The target was dihydroneopterin aldolase from Chitinophagaceae.

Target sequence: MSQLITIRLEQLRFFAYHGLYEAEKKTGNEFEMNLAVTFTREDGIITHLADTLDYAAIYELVKAEMQRPRELLETFLTELAVLLHEQFPAIIHVSMSLYKLTVPIANFAGRVGVELEKSY

Starting sequence of the 74-residue minibinder: GPGETTRMTLRIEFRDVVFVLSMLLDDPPPVEIYTEGADPSSTDDPGVLAAFRREIEEHARAMLALAEEEAARQ

Predicted starting complex, target first:
Amino acid sequence: MSQLITIRLEQLRFFAYHGLYEAEKKTGNEFEMNLAVTFTREDGIITHLADTLDYAAIYELVKAEMQRPRELLETFLTELAVLLHEQFPAIIHVSMSLYKLTVPIANFAGRVGVELEKSY
Amino acid sequence: GPGETTRMTLRIEFRDVVFVLSMLLDDPPPVEIYTEGADPSSTDDPGVLAAFRREIEEHARAMLALAEEEAARQ
Repeated sequence: MSQLITIRLEQLRFFAYHGLYEAEKKTGNEFEMNLAVTFTREDGIITHLADTLDYAAIYELVKAEMQRPRELLETFLTELAVLLHEQFPAIIHVSMSLYKLTVPIANFAGRVGVELEKSY
Repeated sequence: GPGETTRMTLRIEFRDVVFVLSMLLDDPPPVEIYTEGADPSSTDDPGVLAAFRREIEEHARAMLALAEEEAARQ
């Protein structure tokens, strides 16, 4: 009599100042984030916002946290997971990825990212 | 918290090679290290290789530190 619902926010683009290197902290980088949150709810047809997670509120939390620079992307993801669950206690699983699309390494043609999977 | 599991994965994409380092933060870590995709022998730039190695080492250290913090909260 419980349902599992997953909300996905995919290919979110942010310009942000995360990074360990001074150049990254000063000039910033473009990041791509993907987020999936899974929660349980009671049976029934979803007819109201109160029946599901508010994905706009999830997006606003992500956006706000993205504006607070961290040296390590790992720290960003672990702290965001805590905040998501605190704000939305019905979450039972979070899947996130954060990729730095511009890497300040000479002759490096690629990207570097971290991914977090957390079950409650 | 008890019953919670957290997996952190570092992924470095370079051309058609993907390096993956994956770790559970909340158990004694079974560290998984592997590559995906094509032959990495196509890179011969020492600067790129050194930067690649440094990224791996710094992120691995960060992930181990986060695992220690998670264990202390349990």

Every structure and every effect on binding described here was computed, and none was measured in an experiment.

## Trial 1: Position 52

Isoleucine in place of Phe52 was checked in silico and looked like a large upgrade. On the binder's helix, phenylalanine had only grazed the target's Phe108, whereas isoleucine packed against it. The compact, branched side chain probably fitted this hydrophobic spot better than a rigid ring. Although the binder's Thr6 lost contact with the target's Lys118, the substitution was carried forward.

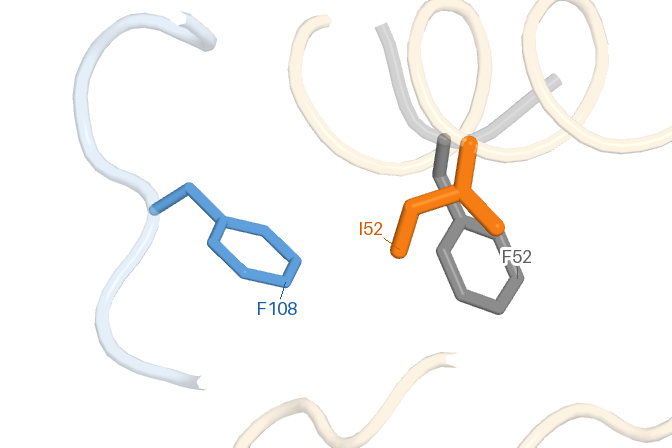
Isoleucine (new side chain, orange) in place of Phe52 (old side chain, gray), with the target's Phe108 in blue. Only one of the repeated predictions is pictured each time, with dashes for its possible hydrogen bonds; some don't hold up in repeat predictions, and the text doesn't count them.

## Trial 2: Position 52

With threonine in place of Ile52, the complex was predicted to be less tight than that of the best design so far. Threonine is branched like isoleucine but smaller and polar, and it scarcely reached the target's Phe108. That loss apparently outweighed new contacts from the binder's Phe14 and Arg15 to the target's Ala109. Isoleucine stayed.

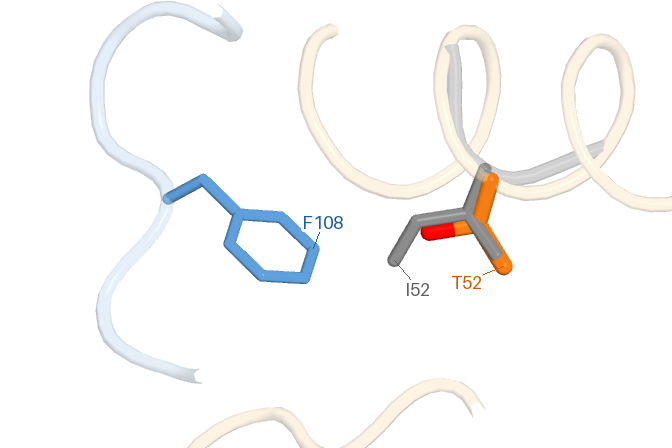
Threonine in place of Ile52, with the target's Phe108.

## Trial 3: Position 62

With methionine in place of Ala62, the modelled binder held the target about as firmly as before. Both side chains rested against the target's Leu72 from the binder's helix, while the binder's nearby His59 stopped packing against the target's Glu74. The longer side chain brought no evident advantage, and alanine was retained.

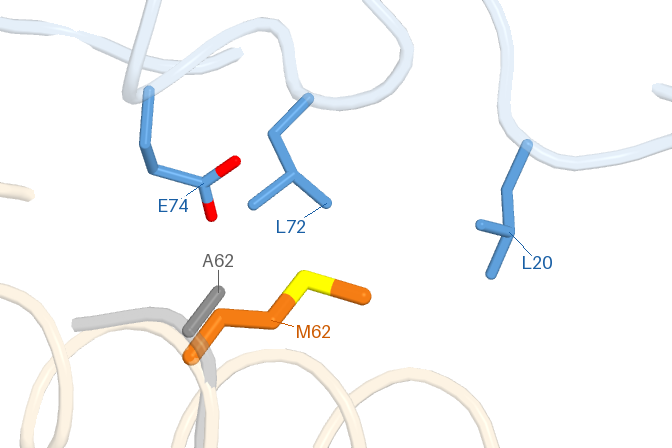
Methionine in place of Ala62, with the target's Leu20, Leu72 and Glu74.

## Trial 4: Positions 6 and 9

With glutamine in place of Thr6 and arginine in place of Thr9, the predicted grip neither tightened nor loosened. Both positions lay in the binder's first strand. Residue 6 shifted its packing from the target's Leu116 to Lys118, and residue 9 kept its backbone hydrogen bond to the target's Glu115, a bond that needs no particular side chain. Elsewhere, the binder's Arg11 gained a hydrogen bond to the target's Tyr99, and the binder's Glu55 lost one to the target's Tyr21. Neither substitution was kept.

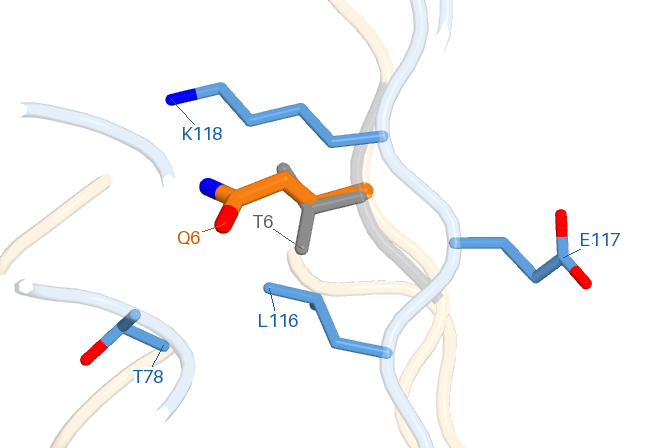
Glutamine in place of Thr6, with the target's Thr78, Leu116, Glu117 and Lys118.

## Trial 5: Position 45

The variant with asparagine in place of Asp45 was set against the best design so far, and its predicted binding was indistinguishable. In this comparison, either loop residue merely brushed the target's Asn107, suggesting that the negative charge mattered little. Aspartate remained.

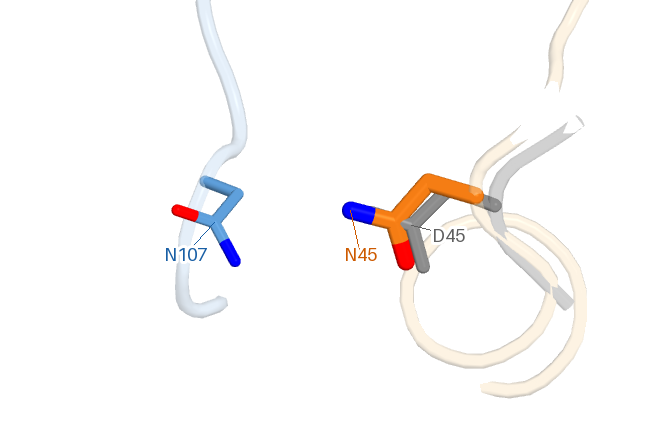
Asparagine in place of Asp45, with the target's Asn107.

## Trial 6: Position 52

Arginine in place of Ile52 looked like a severe downgrade in silico. Isoleucine had packed against the target's Phe108, but the variant could not be placed reliably on the target, so its contacts were unknown. A long, charged side chain would plausibly be hard to accommodate at this hydrophobic spot. The substitution was discarded.

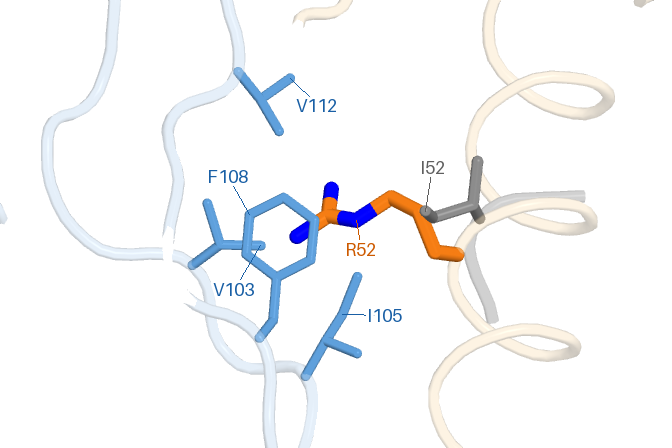
Arginine in place of Ile52, overlaid on the earlier design's pose, with the target's Val103, Ile105, Phe108 and Val112.

## Trial 7: Position 10

The variant with glutamine in place of Leu10 was computed to bind less tightly than the best design so far. Both strand residues made only glancing contact with the target's Val112, Gly113 and Val114, which left the result largely unexplained. However, the binder's Met8 lost its packing against the target's Val114, even as the binder's Thr6 regained the target's Lys118. A polar side chain may have unsettled the neighbouring hydrophobic packing. Leucine was retained.

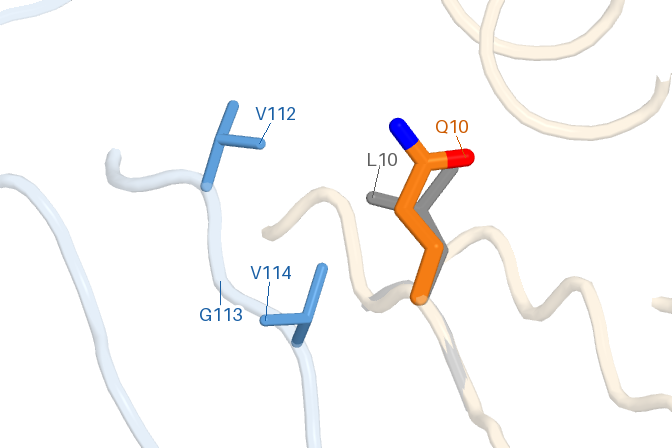
Glutamine in place of Leu10, with the target's Val112, Gly113 and Val114.

## Trial 8: Position 15

With glycine in place of Arg15, the binder was predicted to hold the target just as firmly. This loop position, just past the first strand, touched the target's Ala109 only lightly in either form. The arginine side chain therefore seemed dispensable, but removing it gained nothing, and it stayed.

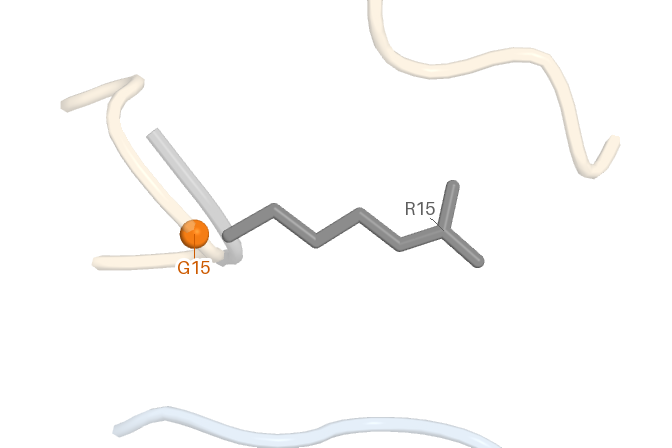
Glycine in place of Arg15, with no target residue near enough to be drawn.

## Trial 9: Positions 12 and 13

With valine in place of Ile12 and alanine in place of Glu13, the modelled grip loosened. Valine preserved the strand's packing against the target's Phe108 and Val112. Alanine kept the backbone hydrogen bond to the target's Arg111 but lost glutamate's salt bridge and packing with that residue, while the binder's Thr6 picked up the target's Lys118. The missing charge pair was a likely cause, although the smaller valine could also have contributed. Both substitutions were dropped.

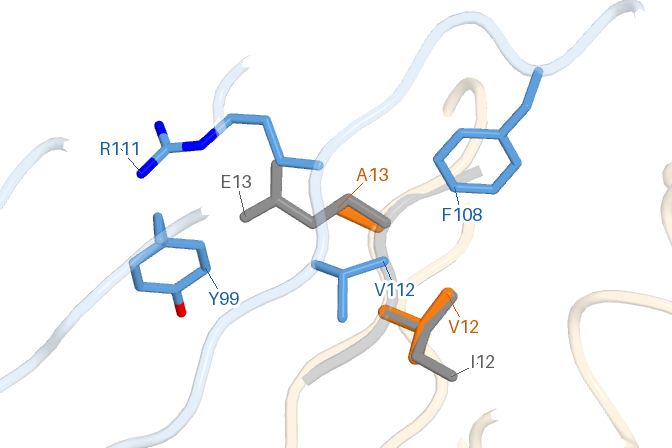
Valine in place of Ile12 and alanine in place of Glu13, with the target's Tyr99, Phe108, Arg111 and Val112.

## Trial 10: Position 43

The variant with isoleucine in place of Thr43 was set against the best design so far, and its predicted binding was superior. Neither residue at this loop position made lasting contact with the target, so the contacts did not explain the gain. Ile43 was carried forward alongside Ile52.

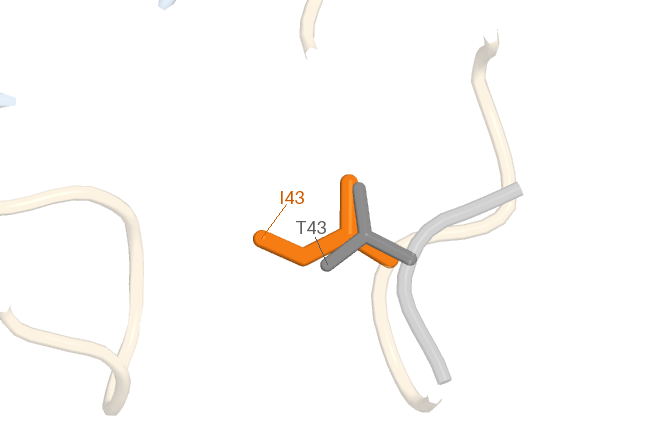
Isoleucine in place of Thr43, with no target residue near enough to be drawn.

## Trial 11: Positions 54 and 59

Isoleucine in place of Arg54 and lysine in place of His59, checked together in silico, looked like a large downgrade. On the binder's helix, position 54 had no stable target contact in either form. His59 had both packed against and hydrogen-bonded to the target's Glu74, whereas lysine formed a salt bridge with it. The binder's Met8, Ala62 and Met63 also lost their packing against the target's Leu116, Leu72 and Glu74, respectively. New contacts with the target's Lys118 and Ala109 apparently could not compensate. Neither substitution could be blamed alone, and neither was kept.

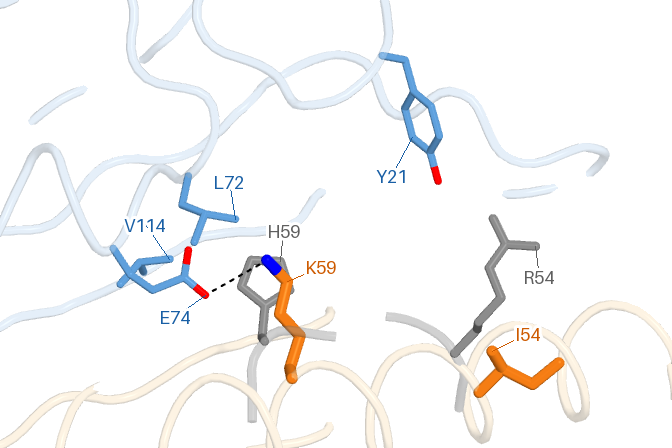
Isoleucine in place of Arg54 and lysine in place of His59, with the target's Tyr21, Leu72, Glu74 and Val114.

## Trial 12: Position 58

With isoleucine in place of Glu58, the computed complex was about as tight as that of the best design so far. This helix position exchanged a hydrogen bond to the target's Tyr21 for packing against the adjacent Leu20, and the binder's Phe14 and Arg15 gained contacts with the target's Ala109. The gains and the loss seemed to cancel, and glutamate remained.

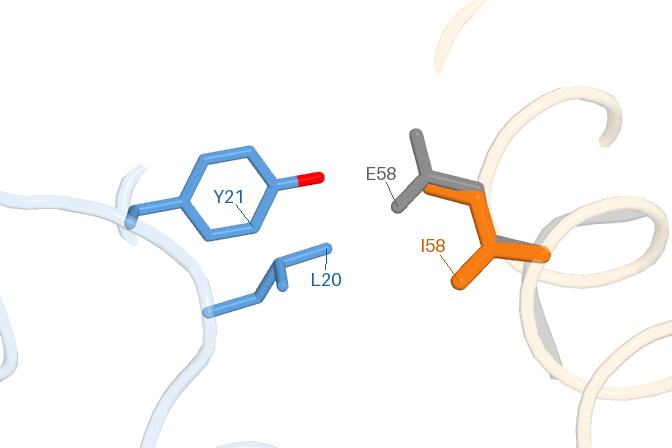
Isoleucine in place of Glu58, with the target's Leu20 and Tyr21.

## Trial 13: Position 63

With arginine in place of Met63, the modelled binder held the target far less firmly. Methionine had reached from the helix to pack against the target's Glu74. Arginine, despite its complementary charge, found no lasting partner on the target, and new contacts from the binder's Phe14 and Arg15 to the target's Ala109 did not make up the difference. This position appeared to need nonpolar packing, even beside an acidic residue. Methionine stayed.

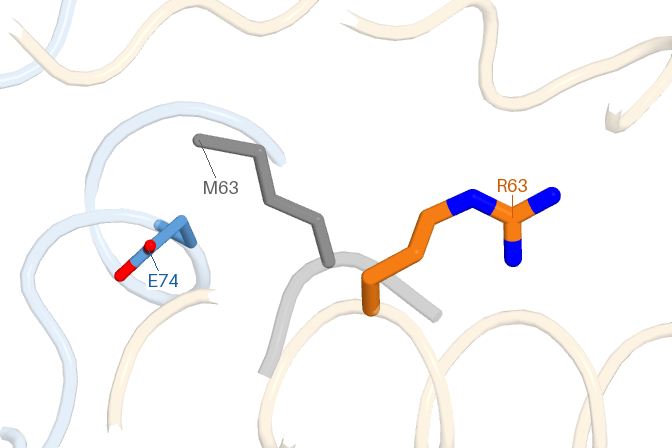
Arginine in place of Met63, with the target's Glu74.

## Trial 14: Position 66

With aspartate in place of Leu66, the predicted grip loosened. Leucine, about a helical turn beyond Met63, had also packed against the target's Glu74, which aspartate hardly touched. Lost nonpolar surface and repulsion between like charges were both plausible causes. The binder's Phe14 and Arg15 again gained contacts with the target's Ala109, but the substitution was set aside.

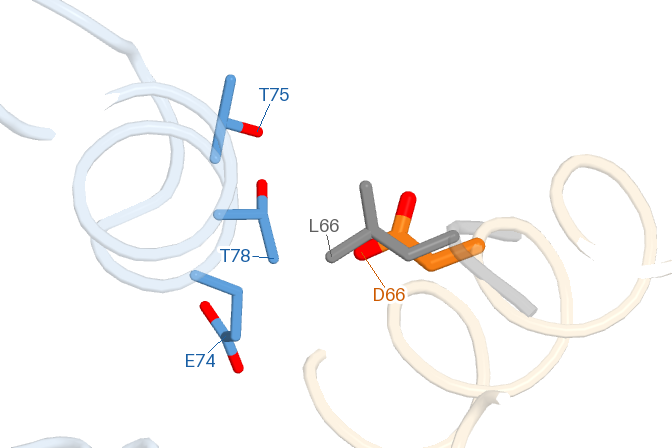
Aspartate in place of Leu66, with the target's Glu74, Thr75 and Thr78.

## Trial 15: Positions 14 and 26

The variant with histidine in place of Phe14 and glutamine in place of Asp26 was compared with the best design so far, and its computed binding was superior. At the end of the first strand, histidine kept phenylalanine's packing against the target's Phe108, and it also packed against the target's Ala109 and hydrogen-bonded to that residue's backbone. The binder's Arg15 gained a backbone hydrogen bond there too. Loop position 26 made no sustained target contact in either form. A ring able to hydrogen-bond offered a reasonable explanation, but the substitutions were not tested separately. Both were carried forward.

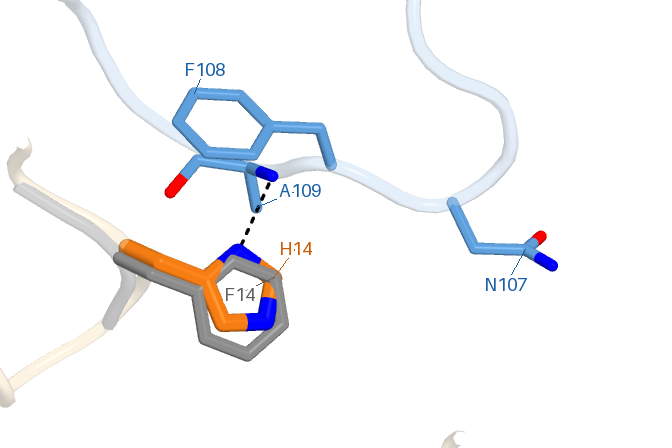
Histidine in place of Phe14, with the target's Asn107, Phe108 and Ala109.

## Trial 16: Position 15

Alanine in place of Arg15 was checked in silico and appeared to make no difference. The loop's backbone hydrogen bond to the target's Ala109 survived the shortening of the side chain. As with glycine earlier, the result suggested that arginine's length and charge contributed little. The design was left unchanged.

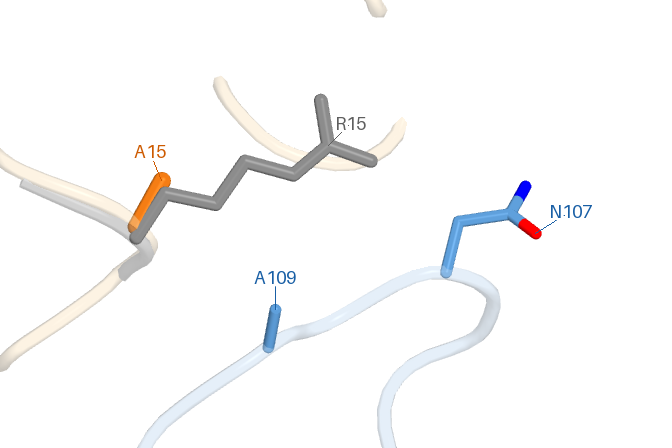
Alanine in place of Arg15, with the target's Asn107 and Ala109.

## Trial 17: Positions 15 and 33

With proline in place of Arg15 and alanine in place of Ile33, the complex was predicted to be far less tight than that of the best design so far. Proline packed against the target's Ala109 but lost the backbone hydrogen bond to it. The binder's His14 also lost its hold on that residue, and the binder's Met63 no longer packed against the target's Glu74. Proline lacks an amide hydrogen and restricts the backbone, which could explain a difference from glycine and alanine. Position 33, in the third strand, had no stable target contact, but shrinking it might have disturbed the binder's fold. Both substitutions were discarded.

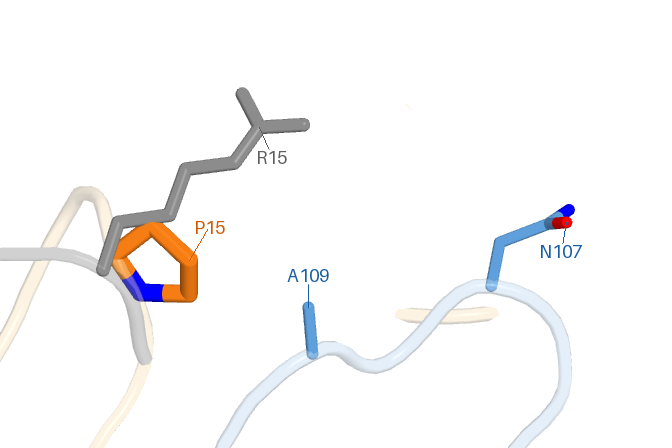
Proline in place of Arg15, with the target's Asn107 and Ala109.

## Trial 18: Position 5

With serine in place of Thr5, the computed grip was essentially unchanged. Both strand residues made the same backbone hydrogen bond to the target's Ser119, so threonine's extra methyl group seemed unimportant. Threonine was retained.

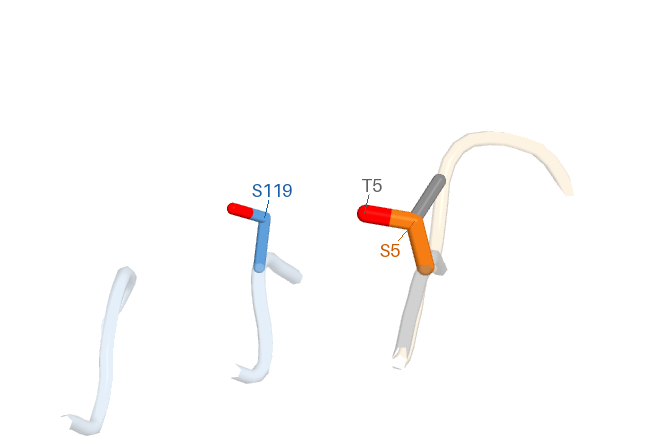
Serine in place of Thr5, with the target's Ser119.

## What the predictions favored

The best design in the series carried histidine in place of Phe14, glutamine in place of Asp26, and isoleucine in place of both Thr43 and Phe52. It was predicted to bind far better than the starting design, and its interface was modelled with confidence.

Final sequence: GPGETTRMTLRIEHRDVVFVLSMLLQDPPPVEIYTEGADPSSIDDPGVLAAIRREIEEHARAMLALAEEEAARQ

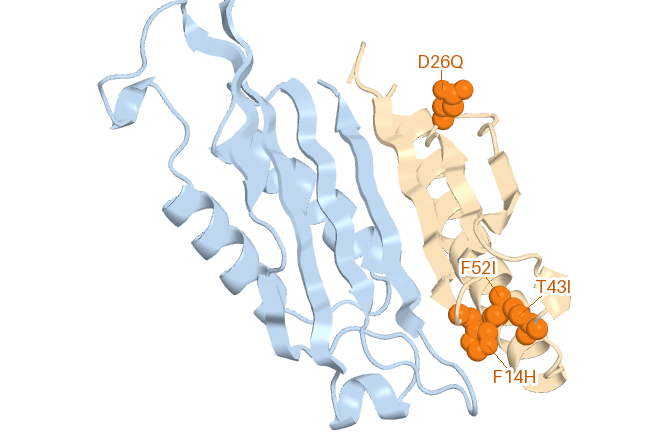
The whole final complex, with the target in pale blue, the binder in pale orange and the side chains that differ from the start as orange spheres.

The predictions favored a binder strand paired with the target's strand, with backbone hydrogen bonds running from binder positions 5, 7, 9, 11, 13 and 15 to the target's alternate residues from Ser119 back to Ala109. Positions 5, 6, 9 and 15 tolerated other side chains. Elsewhere along this strand, the preferred design had hydrophobic residues at 8, 10 and 12, and salt bridges from its Glu4, Arg11 and Glu13 to the target's Lys118, Glu115 and Arg111.

Beside the target's Phe108, the models favored a compact hydrophobic residue at binder position 52, with isoleucine the best of those tried, and probably a hydrogen-bonding ring at 14. Around the target's Glu74, they favored packing by the binder's His59, Met63 and Leu66. Isoleucine at 43 helped for reasons the contacts did not reveal.

The choices to avoid, by these predictions, were phenylalanine, threonine or arginine at 52, glutamine at 10, arginine at 63 and aspartate at 66. Alanine at 13, proline at 15 and lysine at 59 were also suspect, although each was tested only alongside another substitution.